User: The target is a Topo IIA-type catalytic domain-containing protein from Aeromicrobium.

Target sequence: MDDEAHEYTDDDVRRILERLHILQALHDALQRWREVTDVIHSSTSEKHARGRLREFMGFDDVQAQAVMDIQVRRATAEDRERIRRDLDRMKDELAIALEQRRRRRP

Starting minibinder: DEEEVEELAEEQEELKERLQDLYWRIQQTLARMEKSPSSGPGSSDELRRLLEEYESLRKEQMEVSAKKFFKKEELEEEEEEEAQ

This is the structural model for those sequences.
Amino acid sequence: MDDEAHEYTDDDVRRILERLHILQALHDALQRWREVTDVIHSSTSEKHARGRLREFMGFDDVQAQAVMDIQVRRATAEDRERIRRDLDRMKDELAIALEQRRRRRP
Amino acid sequence: DEEEVEELAEEQEELKERLQDLYWRIQQTLARMEKSPSSGPGSSDELRRLLEEYESLRKEQMEVSAKKFFKKEELEEEEEEEAQ
Repeated sequence: MDDEAHEYTDDDVRRILERLHILQALHDALQRWREVTDVIHSSTSEKHARGRLREFMGFDDVQAQAVMDIQVRRATAEDRERIRRDLDRMKDELAIALEQRRRRRP
Repeated sequence: DEEEVEELAEEQEELKERLQDLYWRIQQTLARMEKSPSSGPGSSDELRRLLEEYESLRKEQMEVSAKKFFKKEELEEEEEEEAQ
């Protein structure tokens, strides 16, 4: 466990949650990449595509925008797996941060 | 068909309300943790529990939203074909 050298603050917890929110959406979109690109391709504009992605994936505006910004090279199997590993690492960091706080004495 | 879309829309709205409630509870718990760093393990345990429930409902929301979206697209295509 390489994280015991870092002491997580509650501000770190908020930042981790914000990053997880986006990273989760990227992962989910890449898992359904063909459907995502079909939706974008058949849309009349960027705004239209973002709205449809929100309806299709249940994303909020920030998530839909992040998915619209995905570089095509991130859709390869290797890069999808890297994103999955990043997602898992962020969840592990969150678990560590919450456990550190749980053990903290007043 | 249209009945299925309506049922999915109702399910989607219910999930949205539950997720909004969880989101607010998560934000309140996080704010309490930030304001009172010595609030002890109860807040961390509560946040963990809320996040797990949120993740579970989020997955369900995504499935329902996708089903509704593609069913609507299918019905719209059928309408266009019948109009030709």

Model: Every structure and binding change described here is computed, and none is confirmed by measurement.

User: What's the binding verdict on threonine in place of the binder's Ser38?

Model: Indifferent: no real change is predicted. Both side chains rest against target Pro106, and threonine's extra methyl group seems to add little. The starting design remains the template.

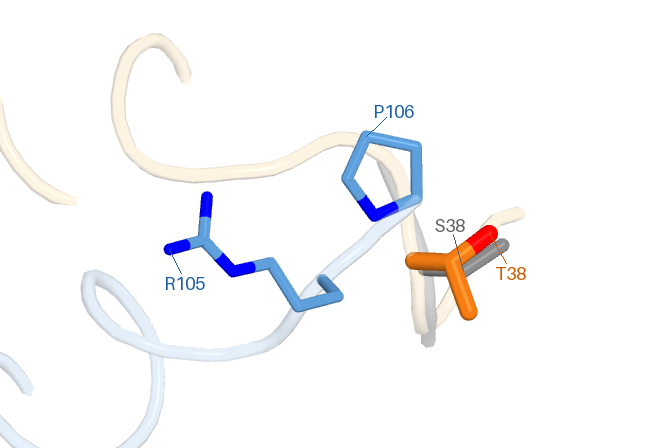
Threonine in place of Ser38 near target Arg105 and Pro106, with the old side chain gray, the new one orange and target residues blue. The close-ups each come from a single predicted structure, whose polar contacts are dashed; only those that persist from model to model count as bonds in the text.

User: With glutamate in place of Ser65, is binding stronger or weaker?

Model: Neither; it is predicted to be about equal. Serine only grazes the target from Glu55 to Gly58. Glutamate hydrogen-bonds to target His27, but the binder sits differently, so this is more than a bond added to the old interface. The template stays.

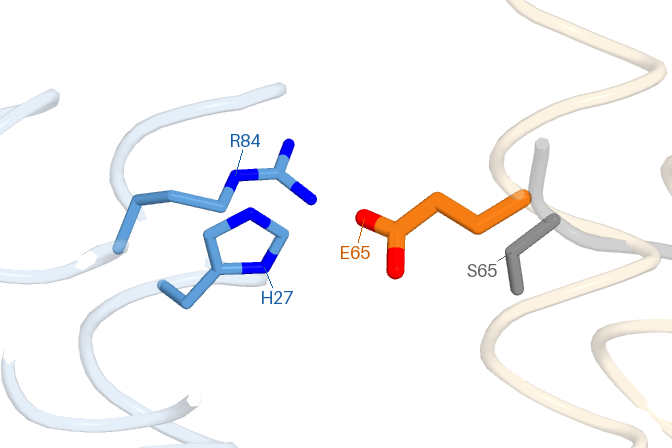
Glutamate in place of Ser65, with target His27 and Arg84 and the old binder laid onto the new pose.

User: Does binding get worse or better with glutamine in place of Leu30 and alanine in place of Arg58?

Model: Much worse, by prediction, and both mutations are dropped. The variant cannot be placed reliably on the target. In the template, Leu30 lies against target Arg14, while Arg58 makes only glancing contacts. Losing leucine's nonpolar packing is a plausible cause, but the mutations cannot be judged separately.

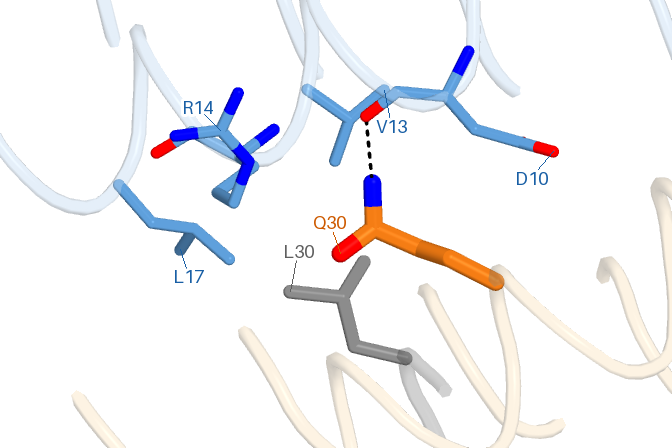
Glutamine in place of Leu30, with target Asp10, Val13, Arg14 and Leu17.

User: What affinity change is expected with histidine in place of Arg58 and tyrosine in place of Phe69?

Model: None to speak of is expected. Histidine meets target Gln24 and hydrogen-bonds to target Asp28. Tyrosine keeps phenylalanine's contact with target Phe56 but trades target Val39 and Arg52 for Glu35. Binder Gln12 gains a hydrogen bond to the backbone of target Phe56, while binder Ala66 loses one. Gains and losses may cancel, and the template stays.

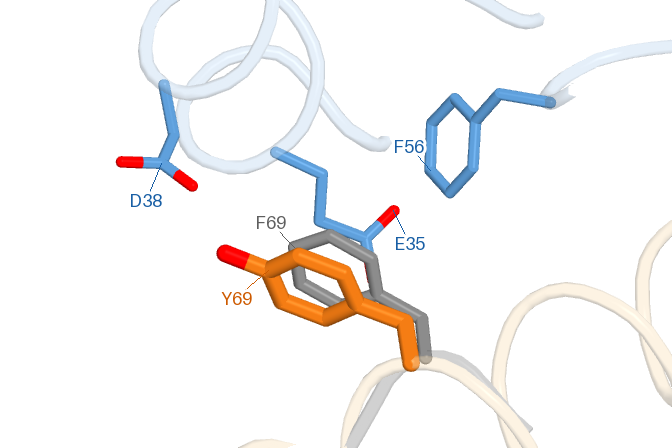
Tyrosine in place of Phe69, with target Glu35, Asp38 and Phe56 and the old binder laid onto the new pose.

User: Should I prioritize threonine in place of Glu34?

Model: No, predicted binding falls. Glu34, in the binder's first helix, forms a salt bridge with target Arg14, which short, neutral threonine cannot replace. Binder Gln27 also loses its hydrogen bond to that arginine. These losses apparently outweigh any relief from removing a negative charge near target Asp11.

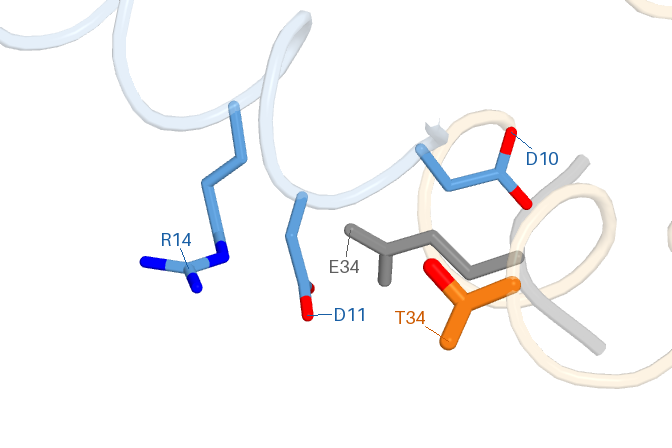
Threonine in place of Glu34, with target Asp10, Asp11 and Arg14.

User: Predict how asparagine in place of Met62 affects complex formation.

Model: Complex formation is predicted to be favored, and this variant becomes the template. Methionine, in the binder's second helix, leans on target Asp28 and Met57. Asparagine instead hydrogen-bonds to target Asp28 and Arg32. Its amide can both donate and accept, which probably suits these oppositely charged neighbors. Binder Gln12 also bonds to the backbone of target Glu55 and Phe56, and binder Tyr23 meets target His21, though binder Ala66 releases target Phe56.

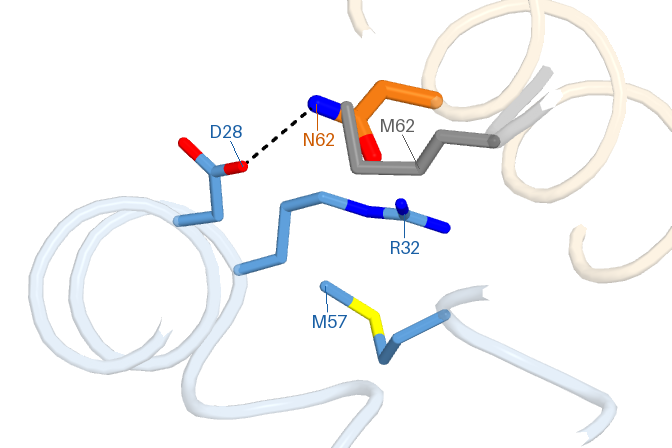
Asparagine in place of Met62, with target Asp28, Arg32 and Met57.

User: What's the verdict on glutamate in place of Pro41?

Model: Unfavorable: much weaker predicted binding, so proline stays. It only brushes target Arg102, whereas glutamate forms a salt bridge with target Arg105. The contacts don't explain the drop. Proline's rigid ring may help shape the beginning of the second helix.

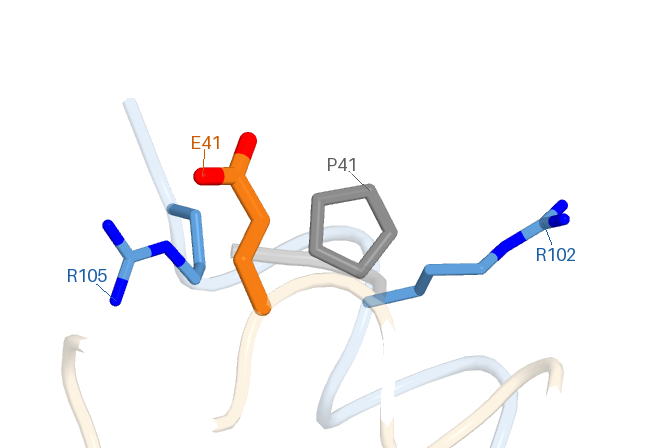
Glutamate in place of Pro41, with target Arg102 and Arg105.

User: Stronger or weaker with phenylalanine in place of Arg48?

Model: Far weaker, as modelled, and the mutation is set aside. Phenylalanine settles against target Leu98, which arginine hardly reaches in this template. However, binder Gln27 loses target Arg14, and binder Phe70 loses target Glu35. The ring may shift the binder at a cost to distant contacts, or the positive charge may be missed.

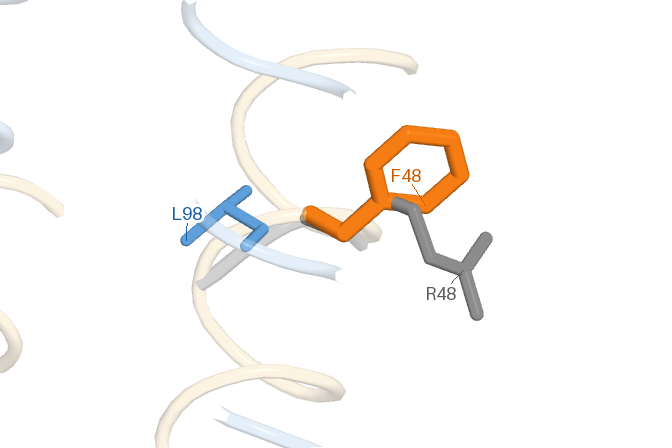
Phenylalanine in place of Arg48, with target Leu98.

User: Is binding worse or better with glutamine in place of the binder's Glu55?

Model: Worse, the prediction says, so the template stays. Glutamate forms a salt bridge with target Lys91, which glutamine scarcely contacts. Their shapes are similar, so the charge is probably what matters. A new salt bridge between binder Arg48 and target Glu99 does not appear to compensate.

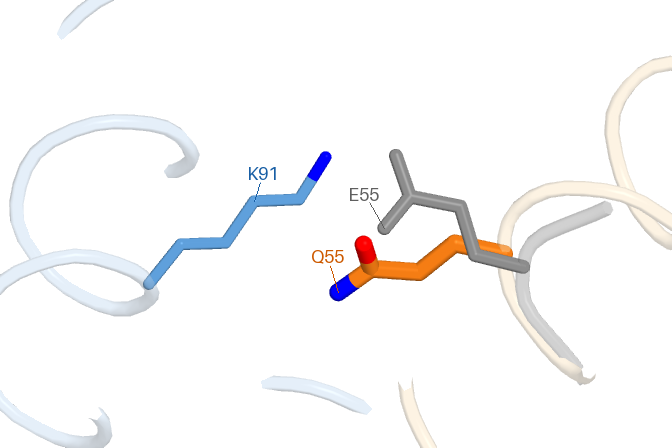
Glutamine in place of binder Glu55, with target Lys91.

User: What is the expected affinity change for glutamine in place of Pro37?

Model: A large decrease is expected, so proline is kept. It lightly touches target Asp10, Arg101 and Arg104, while glutamine finds no lasting partner. Farther away, binder Gln12, Tyr23 and Gln27 lose contacts with target Phe56, His21 and Arg14, respectively. This suggests that the proline, just after the connecting loop, helps position the first helix.

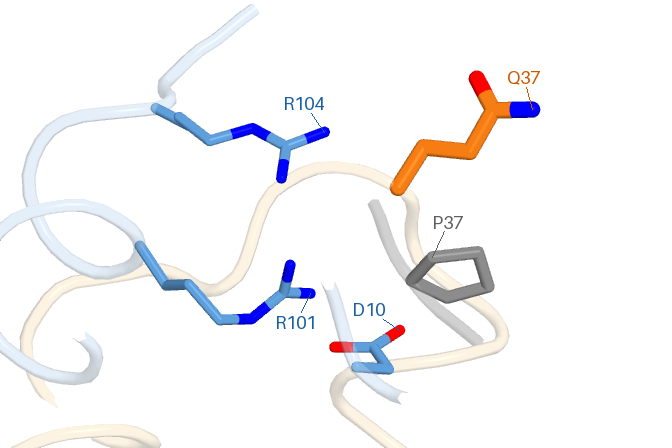
Glutamine in place of Pro37, with target Asp10, Arg101 and Arg104.

User: Should I prioritize glutamate in place of Leu30 with isoleucine in place of Ser39?

Model: No, predicted binding falls sharply, and no dependable arrangement of the complex emerges. In the template, Leu30 nestles against target Val13, Arg14 and Leu17, while Ser39 skims target Arg101. A charge probably suits that largely nonpolar patch poorly, even with an arginine nearby, but the bulkier isoleucine could also be responsible.

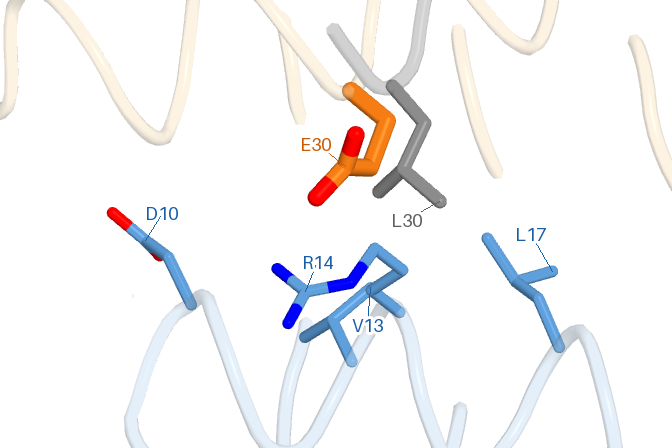
Glutamate in place of Leu30, with target Asp10, Val13, Arg14 and Leu17.

User: Predict the outcome of arginine in place of Leu47 with aspartate in place of Phe69.

Model: Complex formation is predicted to be strongly disfavored, and neither mutation is kept. The binder's placement becomes uncertain, so only the old contacts offer clues. Leu47 borders target Val13, Leu17 and Leu98, an unpromising setting for a charge. Phe69 lies against target Glu35, Asp38 and Phe56, where aspartate would give up aromatic packing and face like charges. Either could account for the loss.

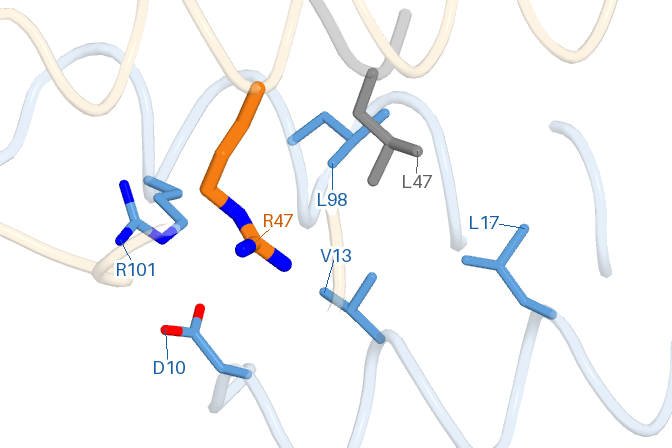
Arginine in place of Leu47, laid onto the earlier design's pose, with target Asp10, Val13, Leu17, Leu98 and Arg101.

User: What's the verdict on tyrosine in place of Leu51 with histidine in place of Asn62?

Model: Unfavorable: weaker predicted binding, so the template stays. Tyrosine keeps leucine's contact with target Leu17 and adds target Leu20 and Leu94. Histidine retains the hydrogen bond to target Asp28 and reaches the backbone of target Met57, but loses target Arg32, as does binder Ser65. Releasing that arginine may cost more than the extra packing gains, though neither mutation is tested alone.

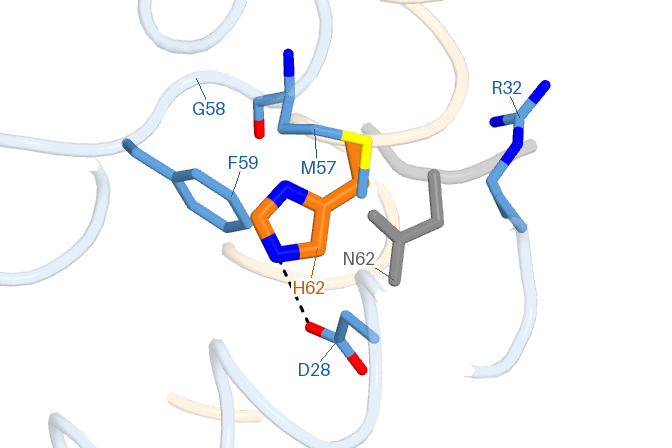
Histidine in place of Asn62, with target Asp28, Arg32, Met57, Gly58 and Phe59.

User: Stronger or weaker with serine in place of Gly40?

Model: Much weaker, by prediction, with no trustworthy model of the complex, so glycine stays. Its faint contact with target Arg101 explains little. This spot between the binder's Pro37 and Pro41 may lack room for a side chain, or need backbone angles that glycine adopts more easily.

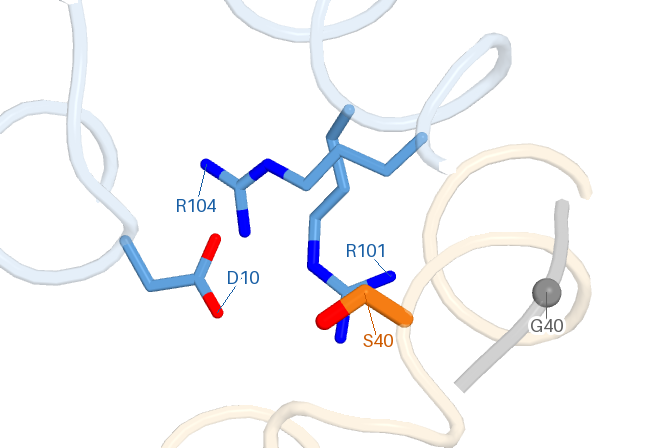
Serine in place of Gly40, laid onto the earlier design's pose, with target Asp10, Arg101 and Arg104.

User: Does binding get worse or better with methionine in place of the binder's Glu55 and tryptophan in place of Ala66?

Model: Far worse, as computed, and both are discarded. Where the binder would sit is unclear. Methionine cannot keep the salt bridge to target Lys91, and tryptophan may crowd target Arg32 and Glu35, which alanine just reaches. The drop exceeds that for glutamine at position 55, but either mutation could cause the difference.

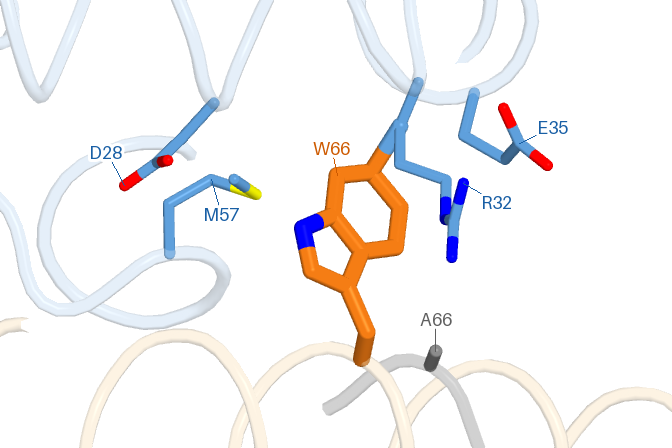
Tryptophan in place of Ala66, with target Asp28, Arg32, Glu35 and Met57.

User: What affinity change is expected with glutamine in place of Tyr23 and valine in place of Ser44?

Model: An increase is expected, and this variant becomes the template. Glutamine gives up most of tyrosine's contact with target His21. Serine rests on target Arg102, whereas valine fits against target Leu98, Arg101 and Arg102, plausibly using the arginines' nonpolar stems. Binder Met33 also gains target Val13, and binder Arg48 forms a salt bridge with target Glu99. Valine's packing is an appealing explanation, but no variant separates the two mutations.

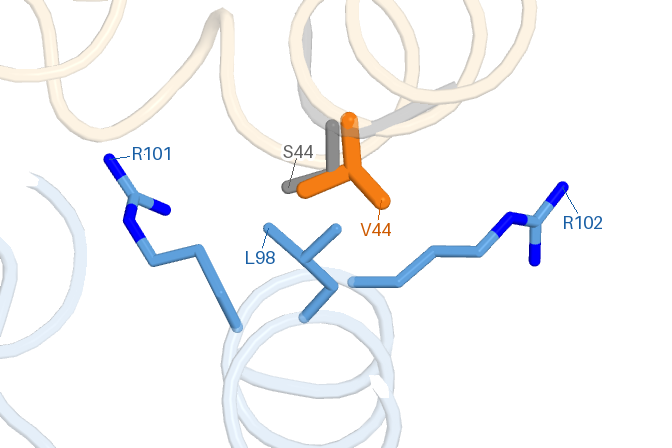
Valine in place of Ser44, with target Leu98, Arg101 and Arg102.

User: Which design is best overall?

Model: That last template, carrying Gln23, Val44 and Asn62. It is predicted to bind far better than the starting design, with a confidently modelled interface.

Final sequence: DEEEVEELAEEQEELKERLQDLQWRIQQTLARMEKSPSSGPGSVDELRRLLEEYESLRKEQNEVSAKKFFKKEELEEEEEEEAQ

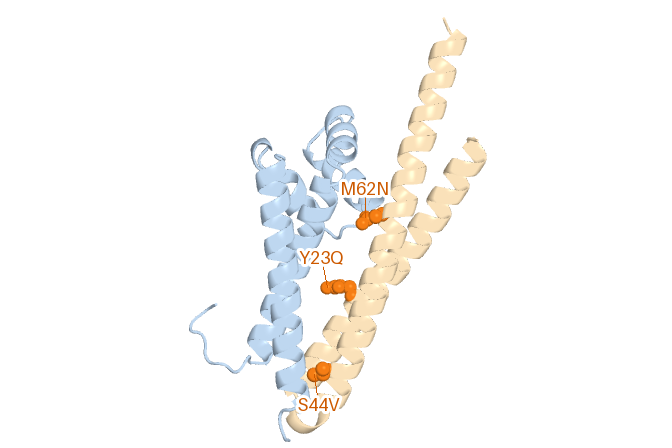
The final complex, with the target pale blue, the binder pale orange and side chains that differ from the start as orange spheres.

User: What does this target want from a binder?

Model: The predictions favor nonpolar packing flanked by matched polar partners. Binder Leu30, Met33, Val44, Leu47 and Leu51 cover the surface around target Val13, Leu17 and Leu98. Binder position 69 seems to suit an aromatic ring against target Phe56. Much of the support for these choices comes from contacts and paired mutations.

Single mutations give firmer support to glutamate at binder positions 34 and 55, facing target Arg14 and Lys91, and asparagine at 62, bridging target Asp28 and Arg32. They also favor keeping binder Pro37, Gly40, Pro41 and Arg48.

On these predictions, avoid neutralizing those glutamates, placing an aromatic ring at binder position 48, or replacing the prolines and glycine that open the second helix, even to gain a salt bridge. More tentatively, avoid polar or charged side chains at binder positions 30 and 47, an acid at 69 and bulk at 66.